# Fitting a minibinder to a Bacillaceae epimerase/dehydratase

The surface this binder covers combines an exposed β-strand edge with a neighboring hydrophobic patch, bordered by helices. It belongs to an NAD dependent epimerase/dehydratase family protein from Bacillaceae.

The target sequence, possibly one domain of that protein: MKRVLVAGATGYLGRYVVKELKKQGFYIKILVRNPDKLNQTGDFLEPPIGEDVDEVAIGDITKPNTLKHVCDNIDYVFSSVGITRKSNGMTFEDVDYQGNVNLLKEAENSHVAKFMYIHVCINDDWKKTGPLIEAKKRFVDVLTASNVDHIIIRPTGYFSDLTSF

The starting binder, 81 residues long: EEEVELDFVRRSRRSDRGMSEYKEIVKFPDAIPLEVTISKIGKGRIVYIRVIEEPDDEEEEEVLIKRFVRVFVALFDFEDD

The binder's third strand pairs with the target's edge, from His150 to Thr156. Its second helix lays Phe68, Phe72 and Phe76 against the patch. Each trial makes replacements in the incumbent, the best design so far. All structures and outcomes here are computed predictions, with no binding measured.

## Trial 1: G44Q/R70N

Binder Gly44 hydrogen-bonds through its backbone to target His150, while binder Arg70 rests on target Glu20, near Lys23. The predicted effect is unfavorable for binding, so the starting design stays. Gln44 hydrogen-bonds to target Thr144 and His150, and Asn70 to Glu20, but binder Ile41 loses its contacts, which may outweigh those gains.

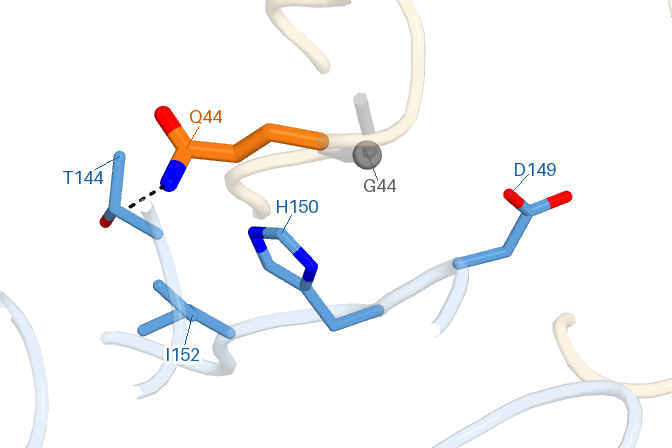
G44Q, with the old side chain gray, the new one orange, and target Thr144, Asp149, His150 and Ile152 blue. In every panel, a dashed line is a polar contact in that particular model; some don't hold up in repeat predictions, and the text doesn't count them.

## Trial 2: E21T/Y48D

Binder Glu21 has no lasting target contact, and Tyr48 lies against target Arg154. Toward this target, the pair has essentially no computed effect and is not kept. Asp48 forms a salt bridge with Arg154, perhaps only compensating for the lost aromatic surface.

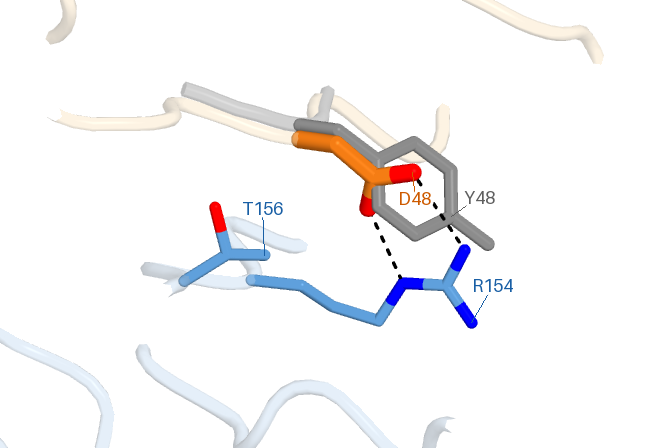
Y48D beside target Arg154 and Thr156.

## Trial 3: I41Y/R45I/R50A/E54K

Binder Ile41 contacts target Thr144, His150 and Ile152, and binder Arg45 pairs with the target strand. Binder Arg50 and Glu54 only graze the surface. Modelled association seems to deteriorate sharply, and the set is dropped. No reliable bound arrangement emerges, so contacts cannot identify the cause.

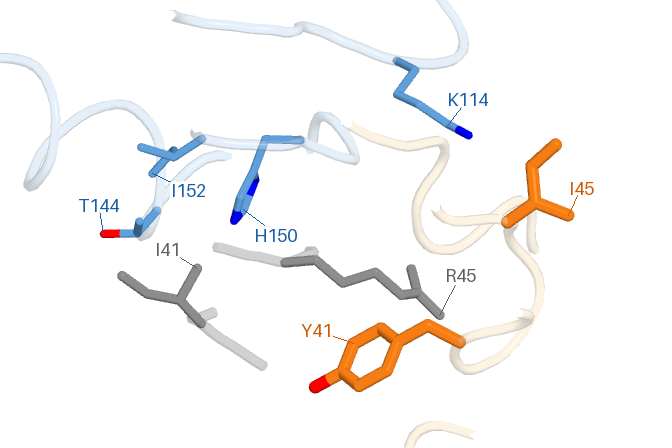
I41Y/R45I overlaid on the incumbent's pose, with target Lys114, Thr144, His150 and Ile152.

## Trial 4: V69A/D77E

Binder Val69 touches target Tyr16, Val17 and Glu20, while binder Asp77 has no steady partner. Compared with the incumbent, the variant shows no clear change in predicted affinity and is set aside. Ala69 gives up Glu20, and Glu77 hydrogen-bonds to target Tyr76. The effects may be small or may cancel.

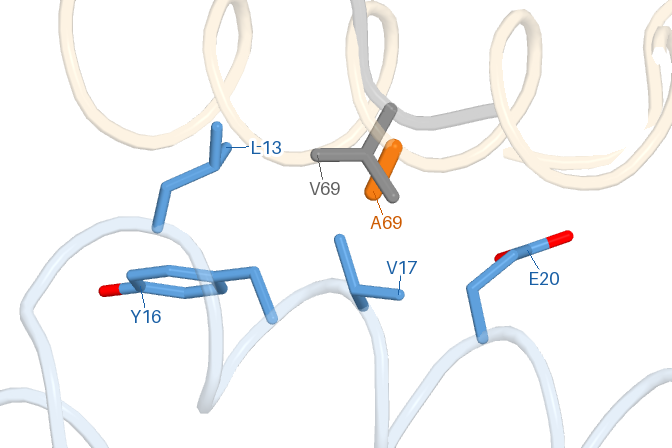
V69A with target Leu13, Tyr16, Val17 and Glu20.

## Trial 5: L64H/F72N

Binder Leu64 meets target Tyr158, and binder Phe72 sits among target Val17, Phe78, Met116 and Ile153. With both replaced, predicted binding is about the same, and the incumbent remains. His64 shifts to target Phe159, while Asn72 retains Met116 and Ile153. New packing by binder Ile49 might offset the missing ring.

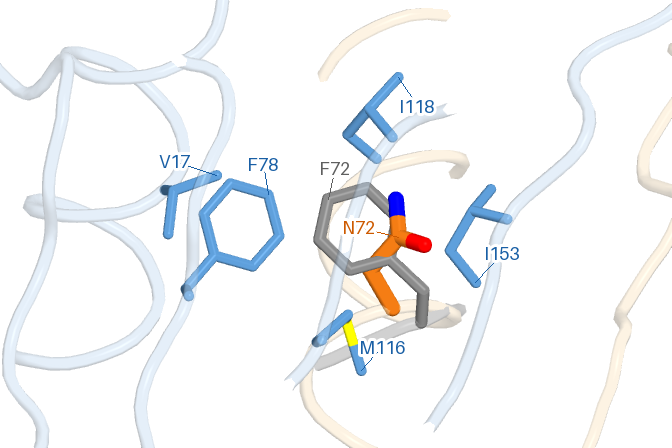
F72N among target Val17, Phe78, Met116, Ile118 and Ile153.

## Trial 6: R45T/V51L/L64A/F78W

Binder Arg45 pairs with the backbone of target His150 and Ile152. Binder Val51 touches target Tyr158 and Phe159, Leu64 also touches Tyr158, and the backbone of binder Phe78 bonds to target Lys114. The computed effect is favorable for binding, making this the incumbent.

Thr45 preserves the pairing and adds packing against target Ile151. Leu51 and Trp78 keep their predecessors' partners, and Ala64 only brushes Phe159. Binder Lys43 takes over from Ile41 at target His150. Threonine's β-branched side chain suits strands and may steady this one, although no replacement can be credited alone.

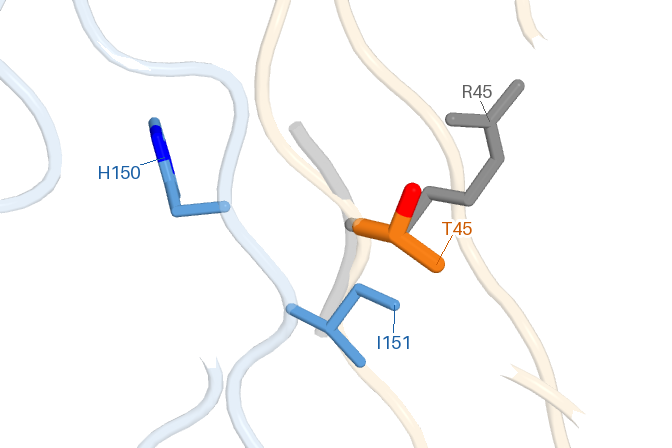
R45T beside target His150 and Ile151.

## Trial 7: L34Q/Y48D/V69A/R70E

Binder Leu34 touches target Phe159, and binder Tyr48 hydrogen-bonds to target Arg154. Binder Val69 and Arg70 both meet target Glu20, the arginine now through a salt bridge. The set is predicted to be neutral toward the target and is not retained. Gln34 disengages, Ala69 leaves Glu20, and Glu70 sits near that like charge. Asp48's salt bridge to Arg154 may balance these costs.

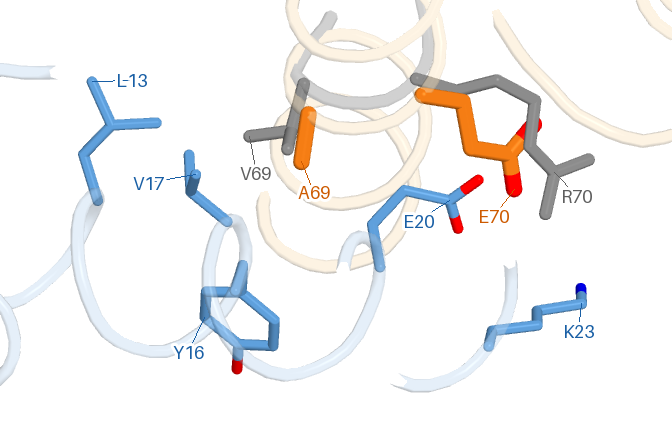
V69A/R70E with target Leu13, Tyr16, Val17, Glu20 and Lys23.

## Trial 8: K43L/E54D/L75P/F76Y

Binder Lys43 forms a salt bridge with target Asp149, while binder Glu54 and Leu75 touch target Tyr158 and Ile151, respectively. Binder Phe76 nestles among target Val4, Leu21, Tyr76, Phe78 and Met116. Predicted association seems to deteriorate greatly, and the variant is discarded. Its placement is uncertain, but proline could disrupt the helix, and tyrosine could bury an unpaired hydroxyl.

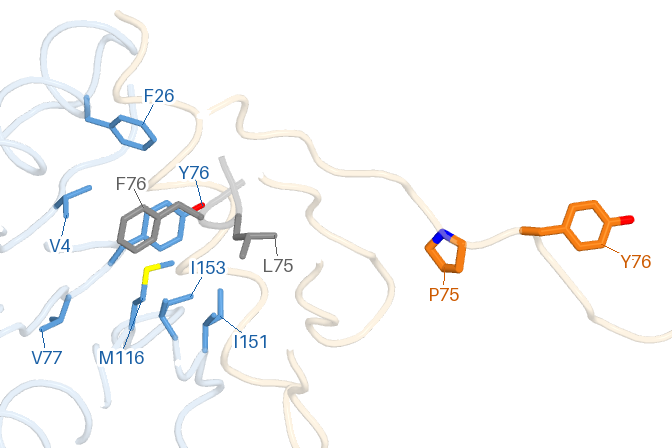
F76Y/L75P overlaid on the incumbent's pose, near target Val4, Tyr76, Met116 and Ile151.

## Trial 9: E1V/L51V

Binder Glu1 makes a salt bridge with target Lys23, and binder Leu51 lies against target Tyr158 and Phe159. Relative to the incumbent, the variant shows a loss of predicted affinity and is dropped. Val1 loses the bridge, while Val51 still reaches both rings. Lost charge pairing or a looser fit could be responsible.

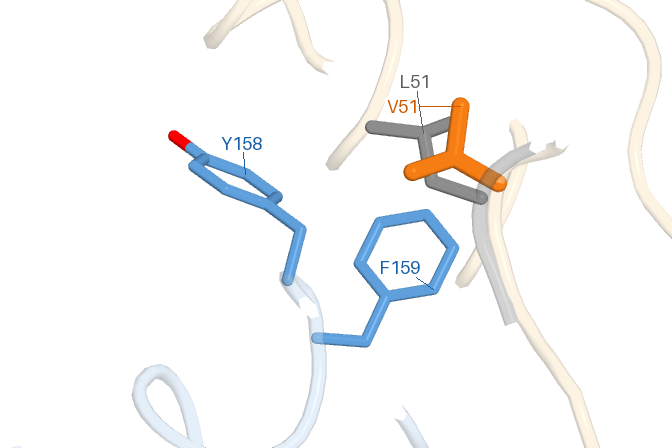
L51V against target Tyr158 and Phe159.

## Trial 10: G44R/F72W/F76Y/D80E

In the binder, Gly44 grazes target His150, Phe72 and Phe76 cover the hydrophobic patch, and Asp80 lacks a steady partner. With these replacements, binding is expected to be far weaker, so the incumbent stands. No dependable complex is obtained. Enlarging both neighboring rings may overcrowd the patch.

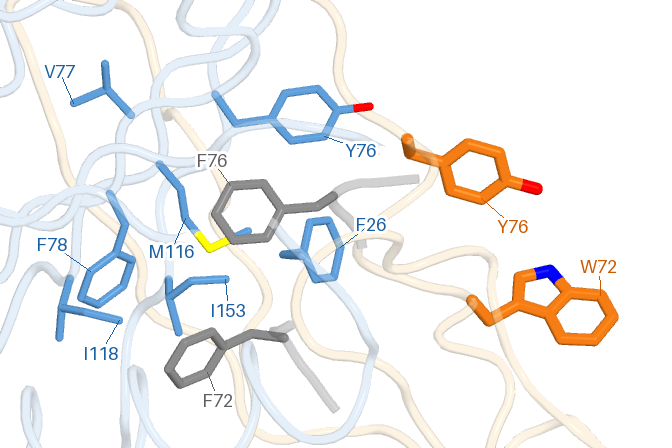
F76Y/F72W overlaid on the incumbent's pose, near target Tyr76, Phe78, Met116 and Ile118.

## Trial 11: Y48H/E79K

Binder Tyr48 lies along target Arg154 and hydrogen-bonds to it, while binder Glu79 skims target Lys114. The modelled effect is neutral for binding, and neither replacement is kept. His48 touches target Arg154 and Thr156 without the hydrogen bond, and Lys79 makes no lasting contact. The tyrosine's bond therefore appears dispensable.

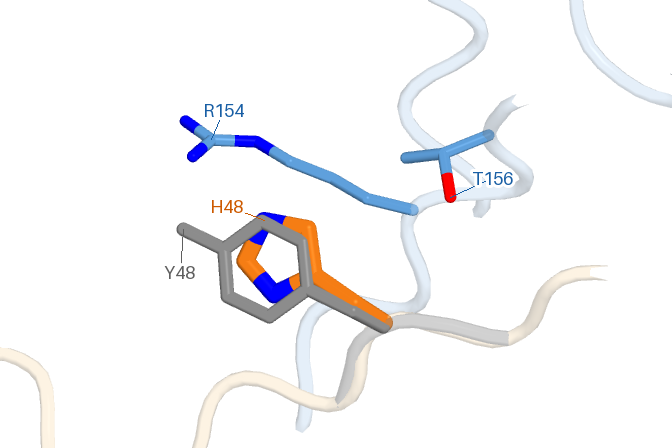
Y48H beside target Arg154 and Thr156.

## Trial 12: I46W/E62Y

Binder Ile46 touches target Arg154, and binder Glu62 hydrogen-bonds to target Tyr16. Against the target, the pair makes no clear predicted difference and is left behind. Trp46 extends to target Val140 and Ile152, while Tyr62 touches Tyr16 without the bond. One change may offset the other.

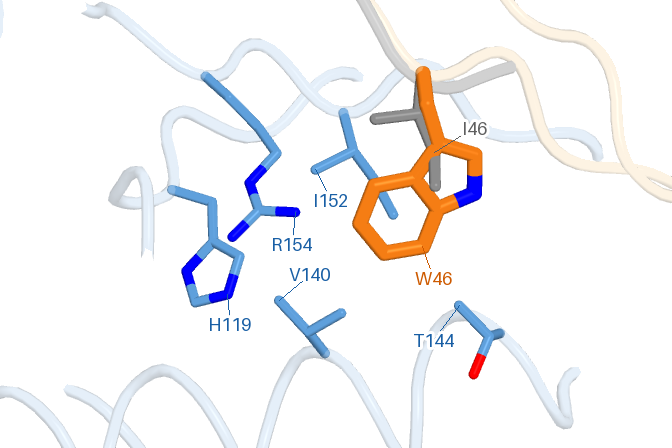
I46W with target His119, Val140, Thr144, Ile152 and Arg154.

## Trial 13: T45F/E61D/R70E/F72K

Binder Thr45 pairs with the target strand, binder Glu61 and Arg70 engage target Tyr158 and Glu20, and binder Phe72 occupies the patch. Computed association seems to fall steeply, and the set is rejected. The binder cannot be placed reliably. Burying lysine's charge is a plausible cost, though the other replacements may contribute.

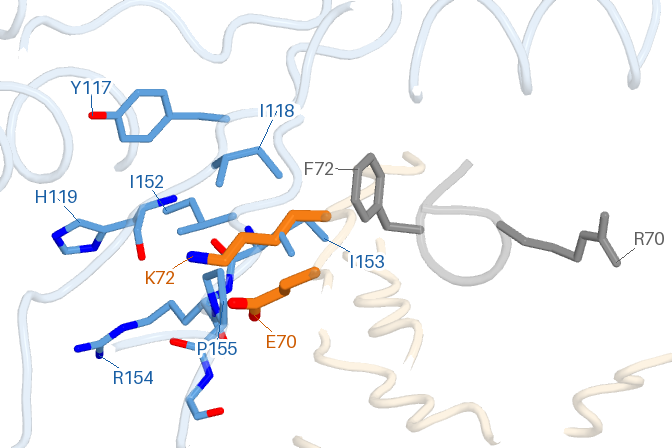
F72K/R70E overlaid on the incumbent's pose, with target Ile118, Ile153 and Pro155 among the residues drawn.

## Trial 14: E1A/L34K/F68L/F76Y

Binder Glu1 pairs with target Lys23, binder Leu34 and Phe68 both touch target Phe159, and binder Phe76 sits beside target Met116. Compared with the incumbent, the variant shows a large loss of predicted affinity and is discarded. Without a trustworthy pose the cause is unclear, but F76Y is again suspect, as in trials 8 and 10.

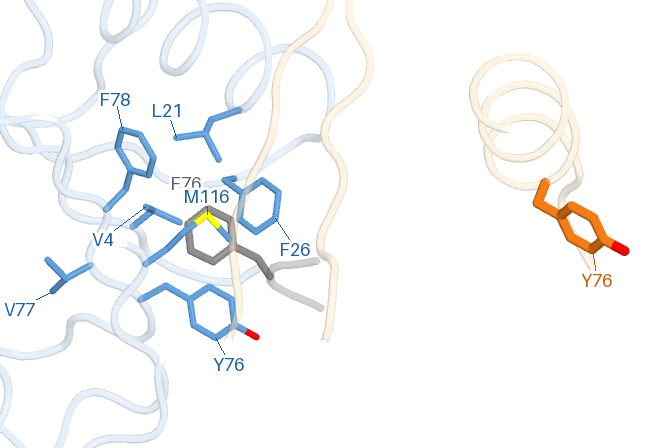
F76Y overlaid on the incumbent's pose, near target Val4, Leu21, Phe78 and Met116.

## Trial 15: K43A/I49M/F72K/E79H

In the binder, Lys43 bridges to target Asp149, Ile49 pairs with the target strand, Phe72 fills the patch, and Glu79 brushes target Lys114. With these replaced, modelled binding is much weaker, and the incumbent holds. Met49 preserves the pairing and His79 stays peripheral, but Ala43 loses the bridge. Lys72 lies among target Phe78, Met116, Ile118 and Ile153, where stripping water from a charge probably costs more than it does for trial 5's neutral asparagine.

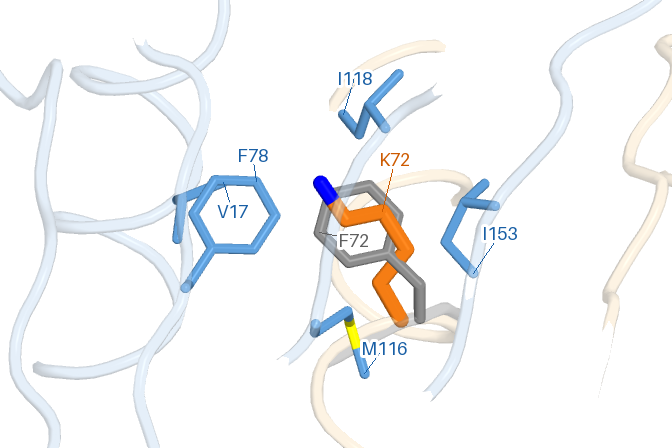
F72K among target Val17, Phe78, Met116, Ile118 and Ile153.

## Trial 16: K43E/V47R/F68L/E79R

Binder Val47 pairs with target Ile152 and Arg154, and binder Phe68 contacts target Leu13, Ile153, Pro155, Phe159 and Phe165. Binder Lys43 and Glu79 sit as before. The predicted effect is strongly unfavorable, so the set is dropped. Glu43, Leu68 and Arg79 have no lasting contacts, and Arg47 loses the backbone bond to Arg154. Both the strand and the helix appear to loosen.

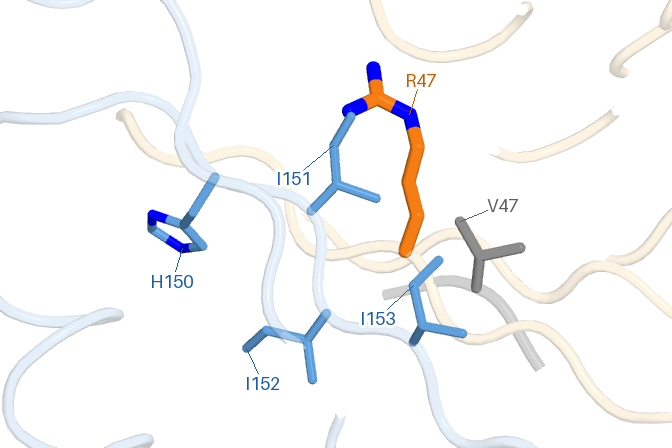
V47R beside target His150, Ile151, Ile152 and Ile153.

## Trial 17: R70E/D77E

Binder Arg70 bridges to target Glu20 but lies near positively charged target Lys23. Binder Asp77 now hydrogen-bonds to target Tyr76. Toward the target, the pair is computed to be favorable, giving a new incumbent.

Glu70 forms a salt bridge with Lys23 despite nearby Glu20, and the longer Glu77 adds packing against Tyr76 while keeping the bond. Both plausibly help, but each also appears in a neutral set (trials 7 and 4), so context may matter.

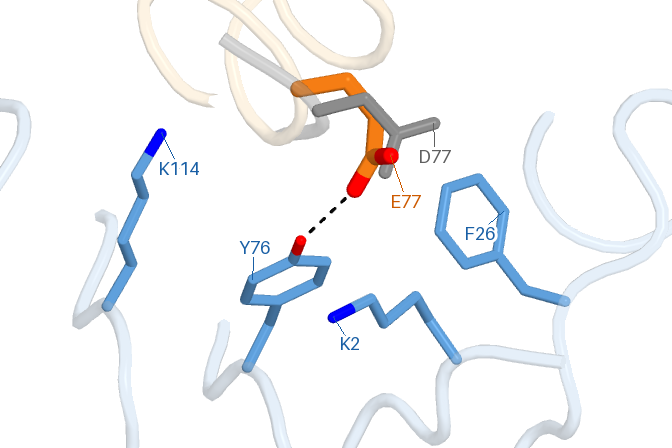
D77E with target Lys2, Phe26, Tyr76 and Lys114.

## Trial 18: E1D/K66Q

Binder Glu1 now only grazes target Lys23, and binder Lys66 rests on target Tyr16. With E1D/K66Q in place, predicted binding about matches that of the incumbent, which stays. Asp1 has no steady partner and Gln66 still touches Tyr16, suggesting that this contact needs no charge.

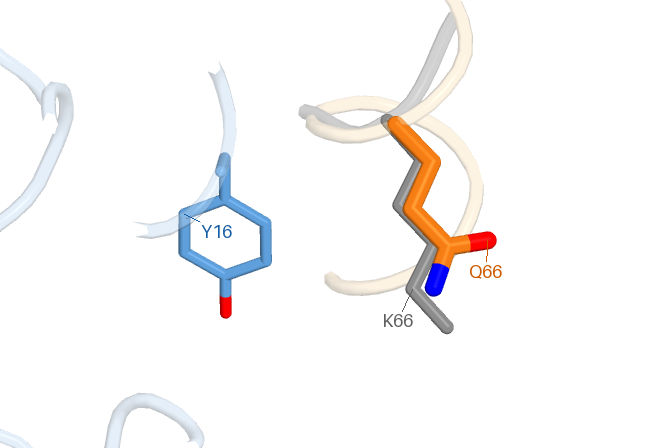
K66Q against target Tyr16.

## What the predictions favor

The best design comes from trial 17 and carries R45T/V51L/L64A/R70E/D77E/F78W.

Its sequence: EEEVELDFVRRSRRSDRGMSEYKEIVKFPDAIPLEVTISKIGKGTIVYIRLIEEPDDEEEEEVAIKRFVEVFVALFEWEDD

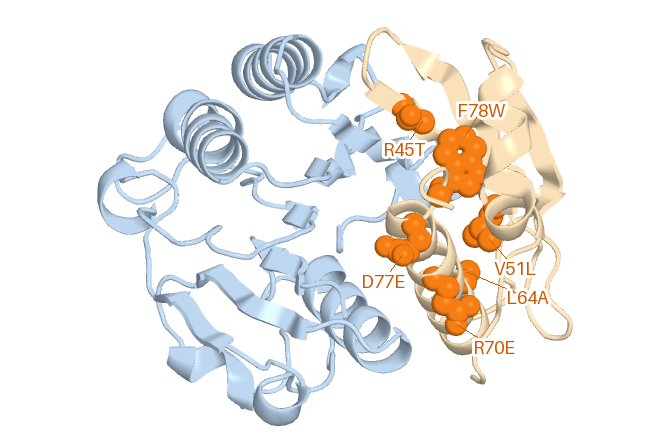
The final complex, with the target pale blue, the binder pale orange, and side chains changed from the start as orange spheres.

The predictions favor a binder strand whose positions 45, 47 and 49 pair with the target backbone from His150 to Thr156. The best design uses β-branched threonine, valine and isoleucine there, followed by Leu51 against target Tyr158 and Phe159. On the binder helix, phenylalanines at 68, 72 and 76 cover the hydrophobic patch, although one variant tolerates asparagine at 72. At the rim, glutamates at binder positions 70 and 77 are favored together, facing target Lys23 and Tyr76. Binder position 48 accepts tyrosine, histidine or aspartate.

Because replacements always come in groups, the warnings are inferences. The predictions argue against positive charge at binder position 47 or 72, a smaller leucine at 68, proline within the helix, and an added hydroxyl at 76.